Designing a nanobody against a Micromonospora STAS domain protein

The target is a STAS domain-containing protein from Micromonospora: MSAQLLVIEVDRHDAGRAELRLTGDLDFDSSPELIDVVAALRRDGYQQFVIDLSGVGLCDSSGLSALVVAYRGGSAPLRLTGVNPTLRQLLDRTGLAELLKLPLAAGDDVQAAG

The starting binder is a nanobody, numbered sequentially along its chain: EVQLVESGGGLVQAGGSLRLSCAASGRTLSNFLVGWFRQAPGKERTFVARIFWDDGDTYYADSVKGRFTISRDNAKNTVYLQMNSLKPEDTAIYYCAALNLDYGDPSFDYWGQGTQVTVSS

Structure prediction before any mutation:
Amino acid sequence: MSAQLLVIEVDRHDAGRAELRLTGDLDFDSSPELIDVVAALRRDGYQQFVIDLSGVGLCDSSGLSALVVAYRGGSAPLRLTGVNPTLRQLLDRTGLAELLKLPLAAGDDVQAAG
Amino acid sequence: EVQLVESGGGLVQAGGSLRLSCAASGRTLSNFLVGWFRQAPGKERTFVARIFWDDGDTYYADSVKGRFTISRDNAKNTVYLQMNSLKPEDTAIYYCAALNLDYGDPSFDYWGQGTQVTVSS
């Protein structure tokens, strides 16, 4: 399949936090790169990740599998932002819509400063 | 290739129980996420429960939590949905689905044909 190249931009922050910004397609050809980047960051001591998917065009089942593997691979929650309608439908089909409910702010599980 | 076949549906009185089975063939489910979904007449398909095969971790929709239990039998390559305290609102076609979590494998997701569950008042 001809697809947009995936670009993964990594912003490293204090306290073991990293932000990954994905641009392009998350598919069979590109999914191993995401897994490798997350695994490398974990080896370097990063435990908390935010993956911004707002720049992702196509995400197929291989891309979903990569997100699930990334989600499960650490001791701390991985957060997803910028989830488009196509990816949301894929998450609904697999029963993984709980990834979209990860806390960001407000309430007990989303309020950062209490 | 994975083929999923649901069974165990039928007609049951409210308050009763049913056990659905999802038998997989073609390959083992050892690297899969397996789930149950349902579609009531005229409604969208909705999530019921899912299980990660490797560690047995489960998650349930709020509407079924406490009444339904998802489980697996490794030897039979089968996922179950035990449905207790059934309500008329549980009436639906129940589907089993599996997502391959081996990201280097080109096999993606699989769905069964569905089994009808009808809960009478």
């Amino acid at each position: 399949m001809s697809a947009q190249l995936l670009v993964i931009e990594v912003d490293r922050h204090d306290a073991g936090r990293a932000e990954l910004r994905l641009t392009g397609d998350l598919d069979f050809d590109s999914s191993p790169e995401l897994i490798d980047v997350v695994a490398a960051l974990r080896r370097d001591g990063y435990q908390q990740f935010v993956i911004d998917l707002s720049g992702v065009g196509l995400c197929d089942s291989s891309g979903l599998s990569a997100l699930v593997v990334a989600y499960r691979g650490g001791s701390a929650p991985l957060r997803l932002t910028g989830v488009n309608p196509t990816l949301r439908q894929l998450l609904d089909r697999t029963g993984l819509a709980e990834l979209l409910k990860l806390p960001l702010a407000a309430g007990d599980d989303v309020q950062a400063a209490g | 290739e994975v083929q999923l076949v649901e069974s165990g549906g039928g007609l049951v009185q409210a308050g009763g129980s049913l056990r659905l089975s999802c038998a997989a063939s073609g390959r083992t489910l050892s690297n899969f996420l397996v789930g149950w979904f349902r579609q009531a007449p005229g409604k969208e398909r909705t999530f019921v429960a899912r299980i990660f095969w490797d560690d047995g971790d489960t998650y349930y929709a709020d509407s079924v939590k406490g009444r339904f239990t998802i489980s697996r039998d490794n030897a039979k390559n089968t996922v179950y949905l035990q449905m207790n305290s059934l309500k008329p609102e549980d009436t639906a076609i129940y589907y089993c689905a599996a997502l391959n979590l081996d990201y280097g494998d080109p096999s993606f997701d699989y769905w069964g044909q569905g089994t009808q569950v009808t809960v009478s008042s």

All structures and binding outcomes here are computational predictions, and none has been measured.

What do the binder mutations Asn100→Val and Leu101→Gly do in CDR3? They are expected to reduce affinity relative to the starting design, which stays the baseline, the best design so far. Asn100 has a backbone hydrogen bond with target Ser65, and Leu101 rests against target Val68. The mutant cannot be placed reliably, but glycine presumably gives up that hydrophobic contact.

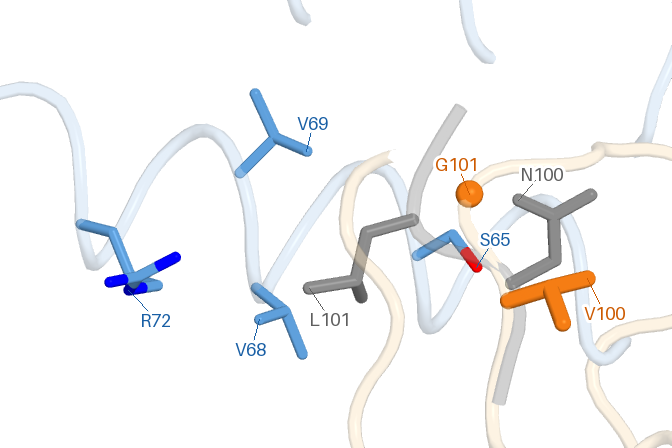
Asn100→Val and Leu101→Gly are overlaid on the baseline pose, with old side chains gray, new ones orange, and target Ser65, Val68, Val69 and Arg72 blue. Only one of the repeated predictions is pictured each time, with dashes for its possible hydrogen bonds; the description keeps to bonds found in a majority of the models.

How does a design with Tyr103→Arg and Pro106→Thr in CDR3 fare? The pair is predicted to impair binding severely. Tyr103 lies against target Pro32, Ile35 and Val69, and Pro106 against target Phe28. The new contacts are uncertain, though these nonpolar surfaces probably suit charged or polar replacements poorly.

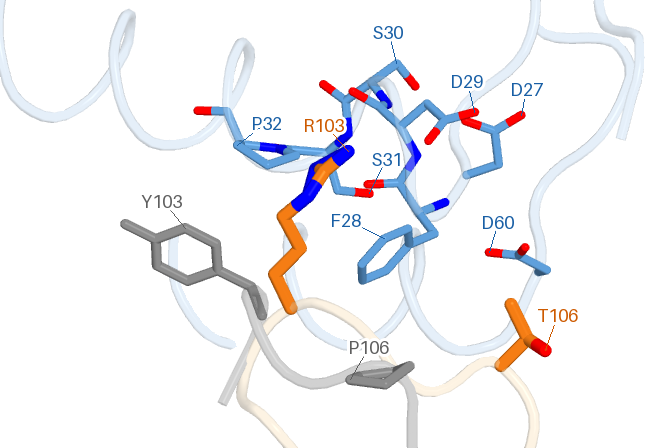
Tyr103→Arg and Pro106→Thr are overlaid on the baseline pose near target Phe28 and Pro32.

What about Leu101→Asp with Pro106→Val? Together they are expected to reduce affinity greatly. The original residues meet target Val68 and Phe28, whereas the mutant has no dependable binding arrangement. Burying a carboxylate beside valine may be costly, as may losing proline's rigidity.

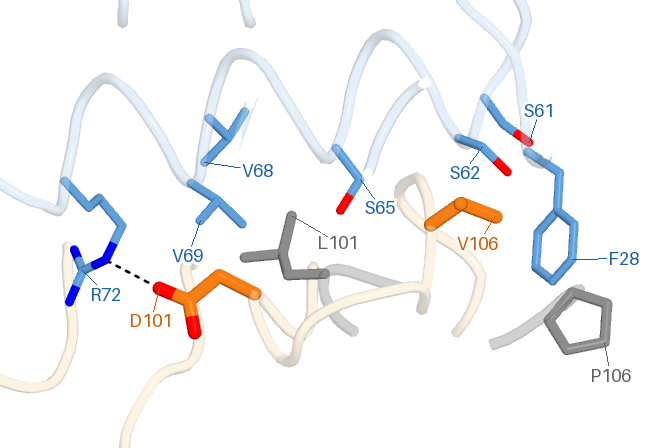
Leu101→Asp and Pro106→Val appear with target Phe28, Val68 and Val69.

What follows from Asp55→Glu in CDR2 plus Asn100→Tyr? Binding is predicted to be much impaired. The baseline has a salt bridge from Asp55 to target Arg72 and a backbone hydrogen bond between Asn100 and target Ser65. Larger side chains might disturb either, but the modelled complex is too uncertain to tell.

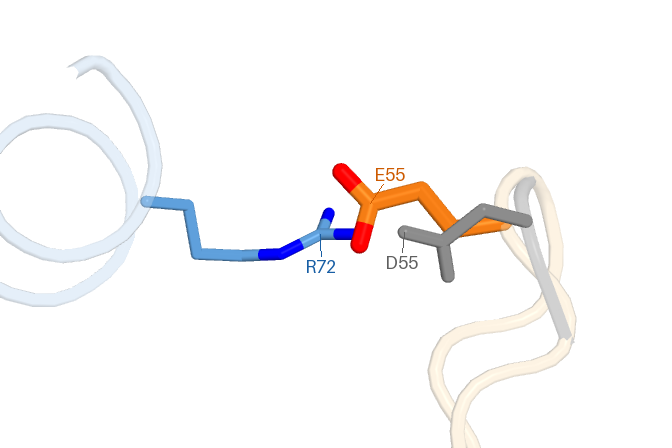
Asp55→Glu is overlaid on the baseline pose beside target Arg72.

How do Asp54→Asn in CDR2 and Leu101→Asn compare with the baseline? They are expected to reduce affinity sharply. One removes the charge that pairs with target Arg72, and the other makes a partner of target Val68 polar. Either could be responsible, and no trustworthy pose emerges.

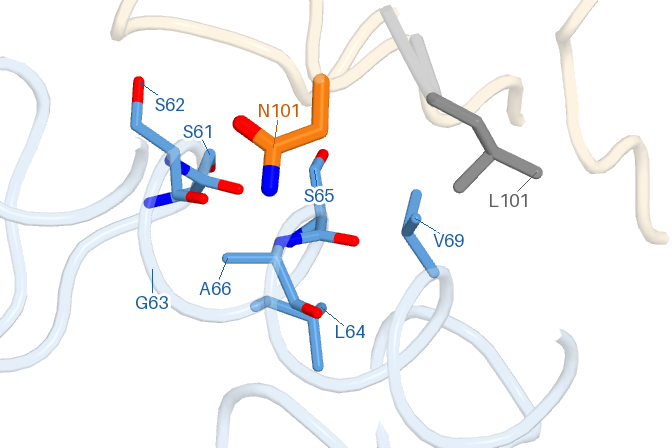
Leu101→Asn is overlaid on the baseline pose near target Ser62, Ser65 and Val69.

What if Leu101→Met accompanies Pro106→Val? This is predicted to impair binding heavily. The partners of target Val68 and Phe28 remain nonpolar, yet the binder finds no clear placement, suggesting that shape or loop rigidity matters alongside hydrophobicity.

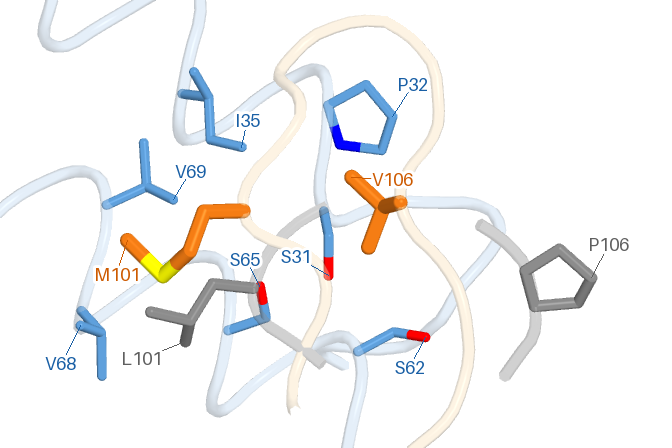
Leu101→Met and Pro106→Val appear with target Pro32, Ile35, Val68 and Val69.

What does Asn100→Leu do alone? It is expected to reduce affinity. Leucine could in principle keep the backbone hydrogen bond with target Ser65, but its contacts are unresolved. Asparagine may help shape the loop.

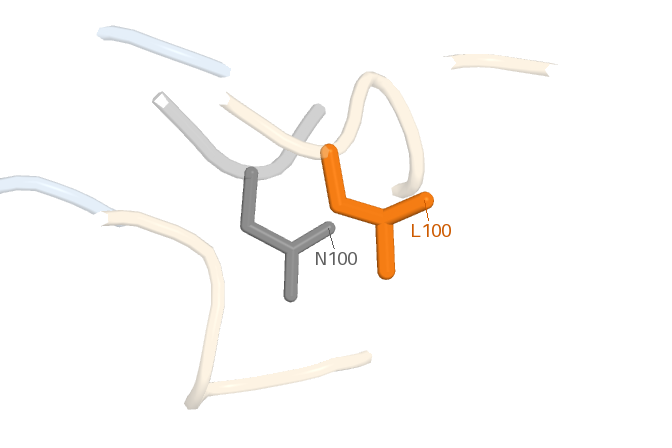
Asn100→Leu is shown with no target residue close enough to draw.

And Tyr103→Lys alone? It is predicted to impair binding severely. An aromatic ring against target Pro32, Ile35 and Val69 becomes a flexible, charged chain whose position is uncertain. As with arginine, this nonpolar patch seems a poor home for positive charge.

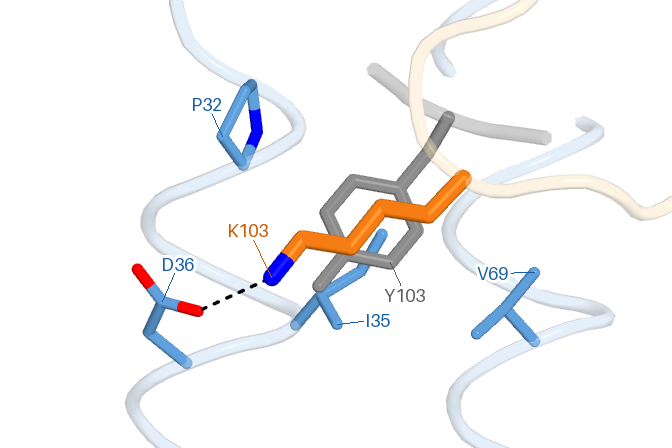
Tyr103→Lys appears with target Pro32, Ile35, Asp36 and Val69.

How does Asp55→Glu fare by itself? Affinity is expected to be reduced. The charge is kept but the pose becomes unreliable, so the salt bridge to target Arg72 may depend on aspartate's shorter reach. The larger loss with Asn100→Tyr suggests that tyrosine added its own cost.

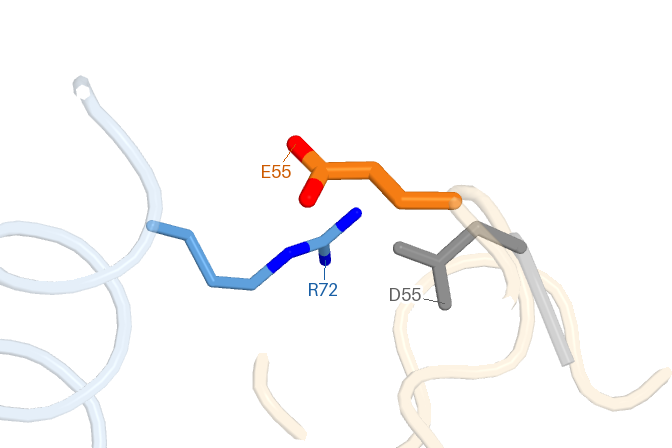
Asp55→Glu appears beside target Arg72.

What happens with Arg50→Tyr and Tyr59→Ser in CDR2? The pair is predicted to improve binding, and this design becomes the baseline. Position 50 trades a salt bridge with target Glu98 for a hydrogen bond to the target's Thr94 backbone and contact with its Gly95, where the lack of a side chain may leave room for a ring. Position 59 leaves target Glu98 and just grazes target Leu99.

The pose also shifts. Binder Leu33 and Phe52 reach target Leu99, binder Tyr103 meets target Ser31, and binder Asp109 loses its salt bridge to target Arg93. Neither mutation can be credited alone.

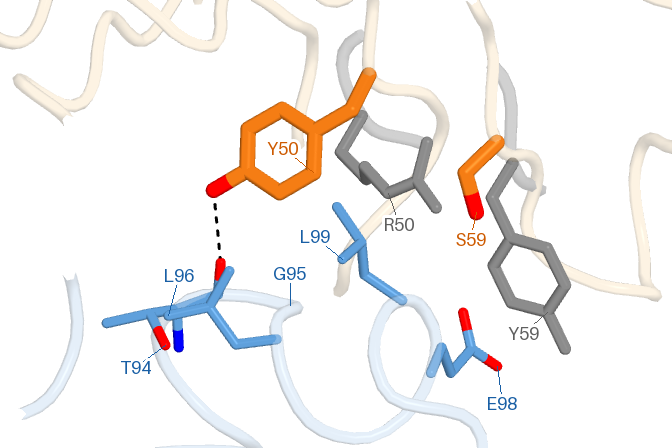
Arg50→Tyr and Tyr59→Ser appear with target Thr94, Gly95, Glu98 and Leu99.

What does Asp105→Glu in CDR3 do to this baseline? It is expected to reduce affinity. Either acid only brushes target Phe28, so the cause may lie in nearby rearrangements. Binder Pro106 and Ser107 gain contacts, while binder Tyr103 loses its backbone hydrogen bond with target Ser62 and binder Phe108 leaves target Ser61.

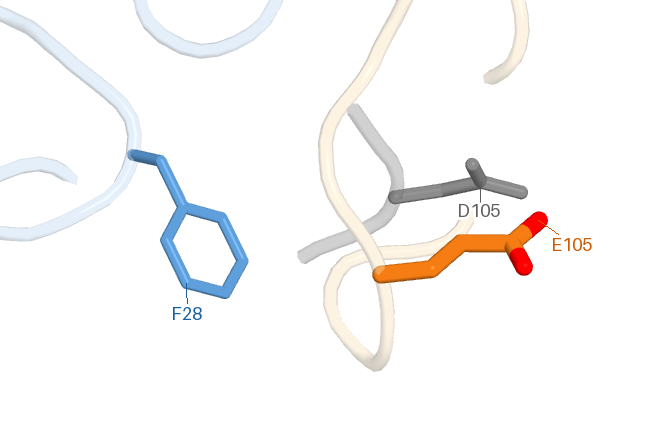
Asp105→Glu appears beside target Phe28.

What about Leu99→Ser in the binder's CDR3? Binding is predicted to be greatly impaired. The leucine nestles against target Leu96, a hydrophobic contact that small, polar serine probably cannot replace. The mutant has no reliable placement.

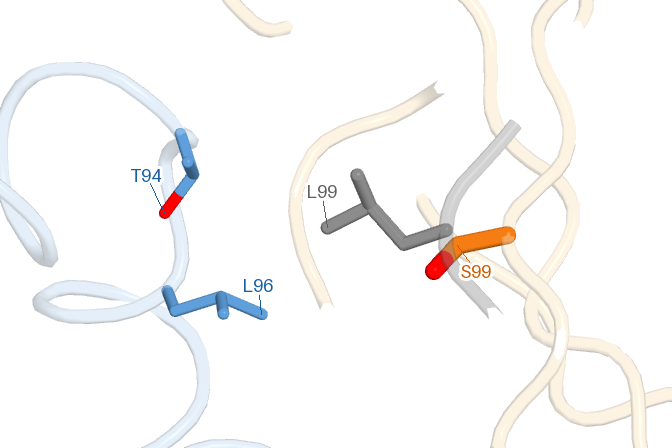
Binder Leu99→Ser appears with target Thr94 and Leu96.

How does Ser59→Val in CDR2 fare? It is expected to enhance affinity and joins the baseline. Serine scarcely reaches target Leu99, whereas valine sits against it, its branched hydrocarbon apparently a better match for leucine.

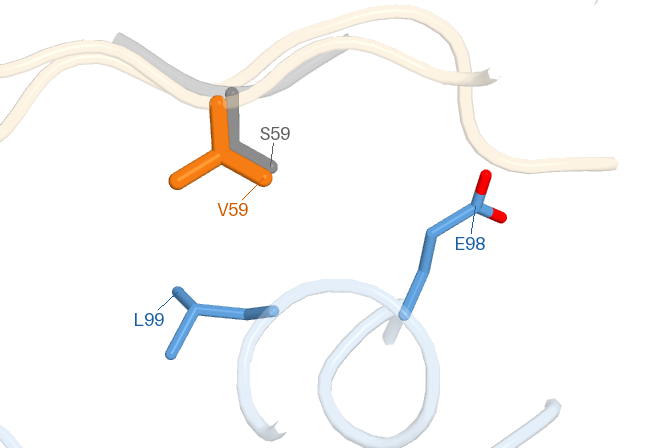
Ser59→Val appears with target Glu98 and Leu99.

What comes of Asp102→Ser with Asp105→Glu in CDR3? They are predicted to impair binding. Position 102 has no lasting target contact before or after, and position 105 loses its faint touch on target Phe28 and Ser62. The cost may be indirect, since binder Asn100 and Tyr103 lose backbone hydrogen bonds with target Ser65 and Ser62, respectively.

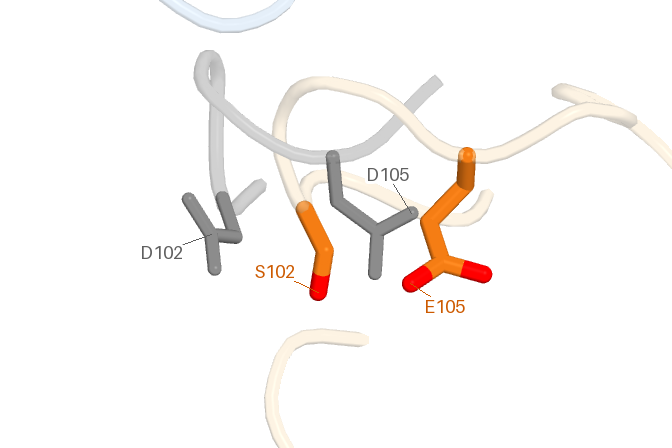
Asp102→Ser and Asp105→Glu are shown with no target residue close enough to draw.

What does Asp109→Trp do in CDR3? It is expected to reduce affinity. Aspartate has no steady partner in this baseline, and tryptophan only skims target Thr94. Binder Tyr50 gains contact with target Leu96 and Leu99, perhaps too little to offset binder Leu99 leaving target Leu96 and binder Tyr103 leaving target Ser62.

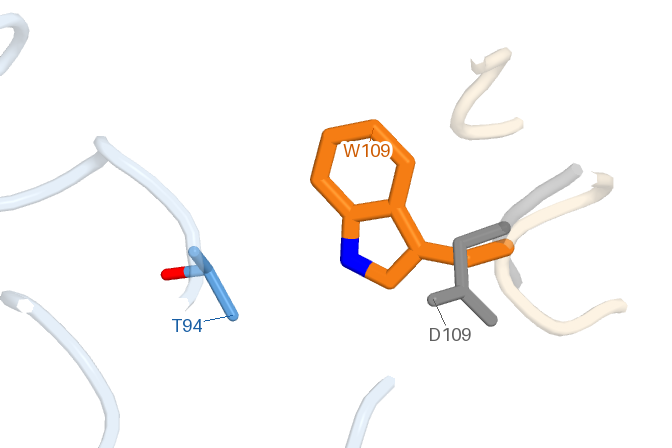
Asp109→Trp appears beside target Thr94.

What if Asp105→Glu is paired with Ser107→Ala in CDR3? The design is predicted to impair binding severely. Serine has no steady target contact here, while alanine meets target Ser61 and Ser62, with a backbone hydrogen bond to the latter. Binder Tyr103 loses its own bond to that serine and binder Leu99 leaves target Leu96, but the contacts do not explain so large a loss.

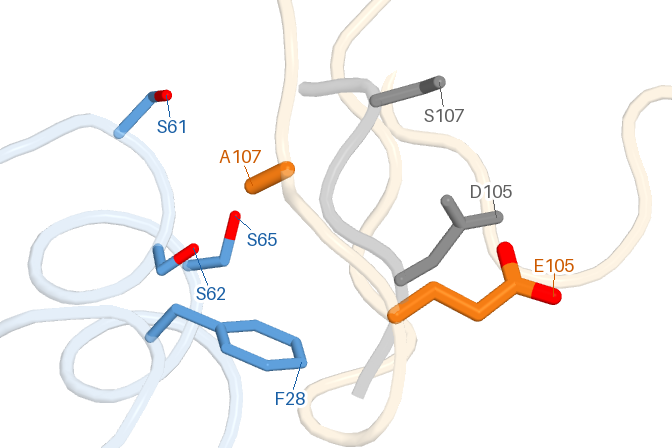
Asp105→Glu and Ser107→Ala appear near target Phe28, Ser61 and Ser62, with the old binder overlaid on the new pose.

What if Asp105→Glu is paired with Asp109→Trp? The combination is expected to enhance affinity, and both mutations enter the baseline. Position 105 still grazes target Phe28 but no longer target Ser62, and Trp109 settles against target Thr94, where aspartate had no steady contact. Binder Tyr50 gains target Leu96 and Leu99, while binder Leu99 moves from target Leu96 to target Ser65.

Each mutation was unfavorable alone, although Asp105→Glu was tested on an earlier baseline. They may cooperate by letting the loop seat the large indole ring more closely.

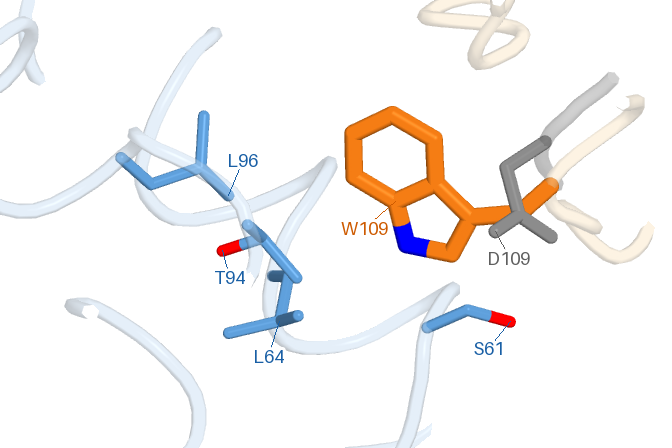
Asp109→Trp appears with target Ser61, Leu64, Thr94 and Leu96.

How does Ser107→Asp fare? It is predicted to impair binding greatly. In this baseline, Ser107 has backbone hydrogen bonds with target Ser61 and Ser62. Aspartate bonds only to the former, and binder Pro106 and Leu99 lose target Phe28 and Ser65, respectively. The larger, charged group may displace the loop.

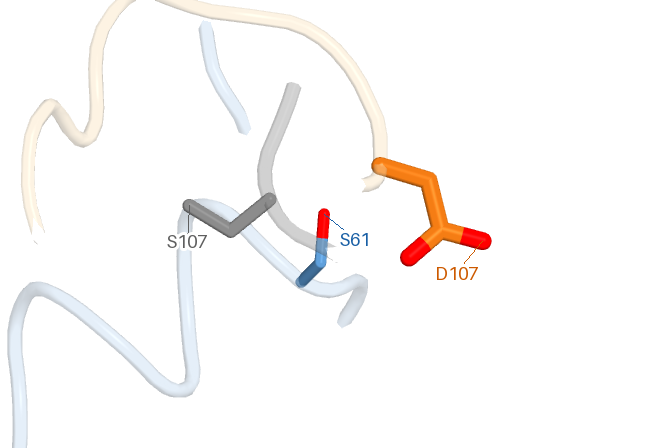
Ser107→Asp appears beside target Ser61, with the old binder overlaid on the new pose.

What does Leu101→Val do? Affinity is expected to be reduced. Leucine spans Ser65, Val68 and Val69 on a target helix, whereas valine keeps only Val68 and is probably too short. A new salt bridge between binder Glu44 and target Arg93 apparently does not compensate.

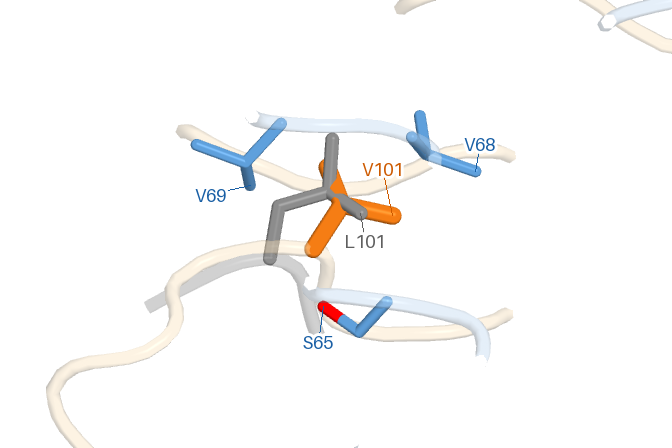
Leu101→Val appears with target Ser65, Val68 and Val69.

The best design carries Arg50→Tyr, Tyr59→Val (by way of serine), Asp105→Glu and Asp109→Trp. Together these are predicted to improve binding greatly over the start, with a confidently modelled interface.

Its sequence is: EVQLVESGGGLVQAGGSLRLSCAASGRTLSNFLVGWFRQAPGKERTFVAYIFWDDGDTVYADSVKGRFTISRDNAKNTVYLQMNSLKPEDTAIYYCAALNLDYGEPSFWYWGQGTQVTVSS

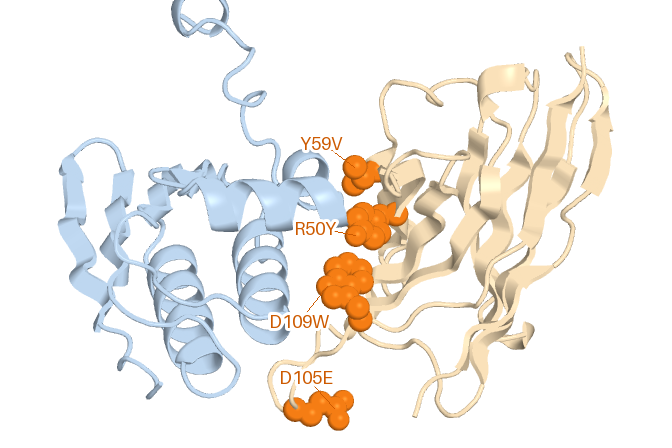
The whole final complex shows the target in pale blue, the binder in pale orange, and side chains that differ from the start as orange spheres.

For this target, the predictions favor well-fitted nonpolar contacts supported by hydrogen bonds. In CDR2, that means aromatic Tyr50 against the target's Thr94 to Leu96, hydrophobic Val59 against its Leu99, and short, acidic Asp55 paired with its Arg72. In CDR3, they favor the reach of Leu101 across target Val68 and Val69, the ring of Tyr103 on target Pro32 and Ile35, and leucine at binder position 99. Binder Asn100 and Ser107 supply backbone hydrogen bonds with the target's serines. Binder Pro106 beside target Phe28 also seems worth keeping, though it was never changed alone.

The predictions argue against positive charge at binder position 103, shorter side chains at 99 or 101, nonpolar replacements at 100, a longer acid at 55 and aspartate at 107. They favor binder Glu105 and Trp109 as a pair, so a mutation that disappoints alone can still merit testing in combination.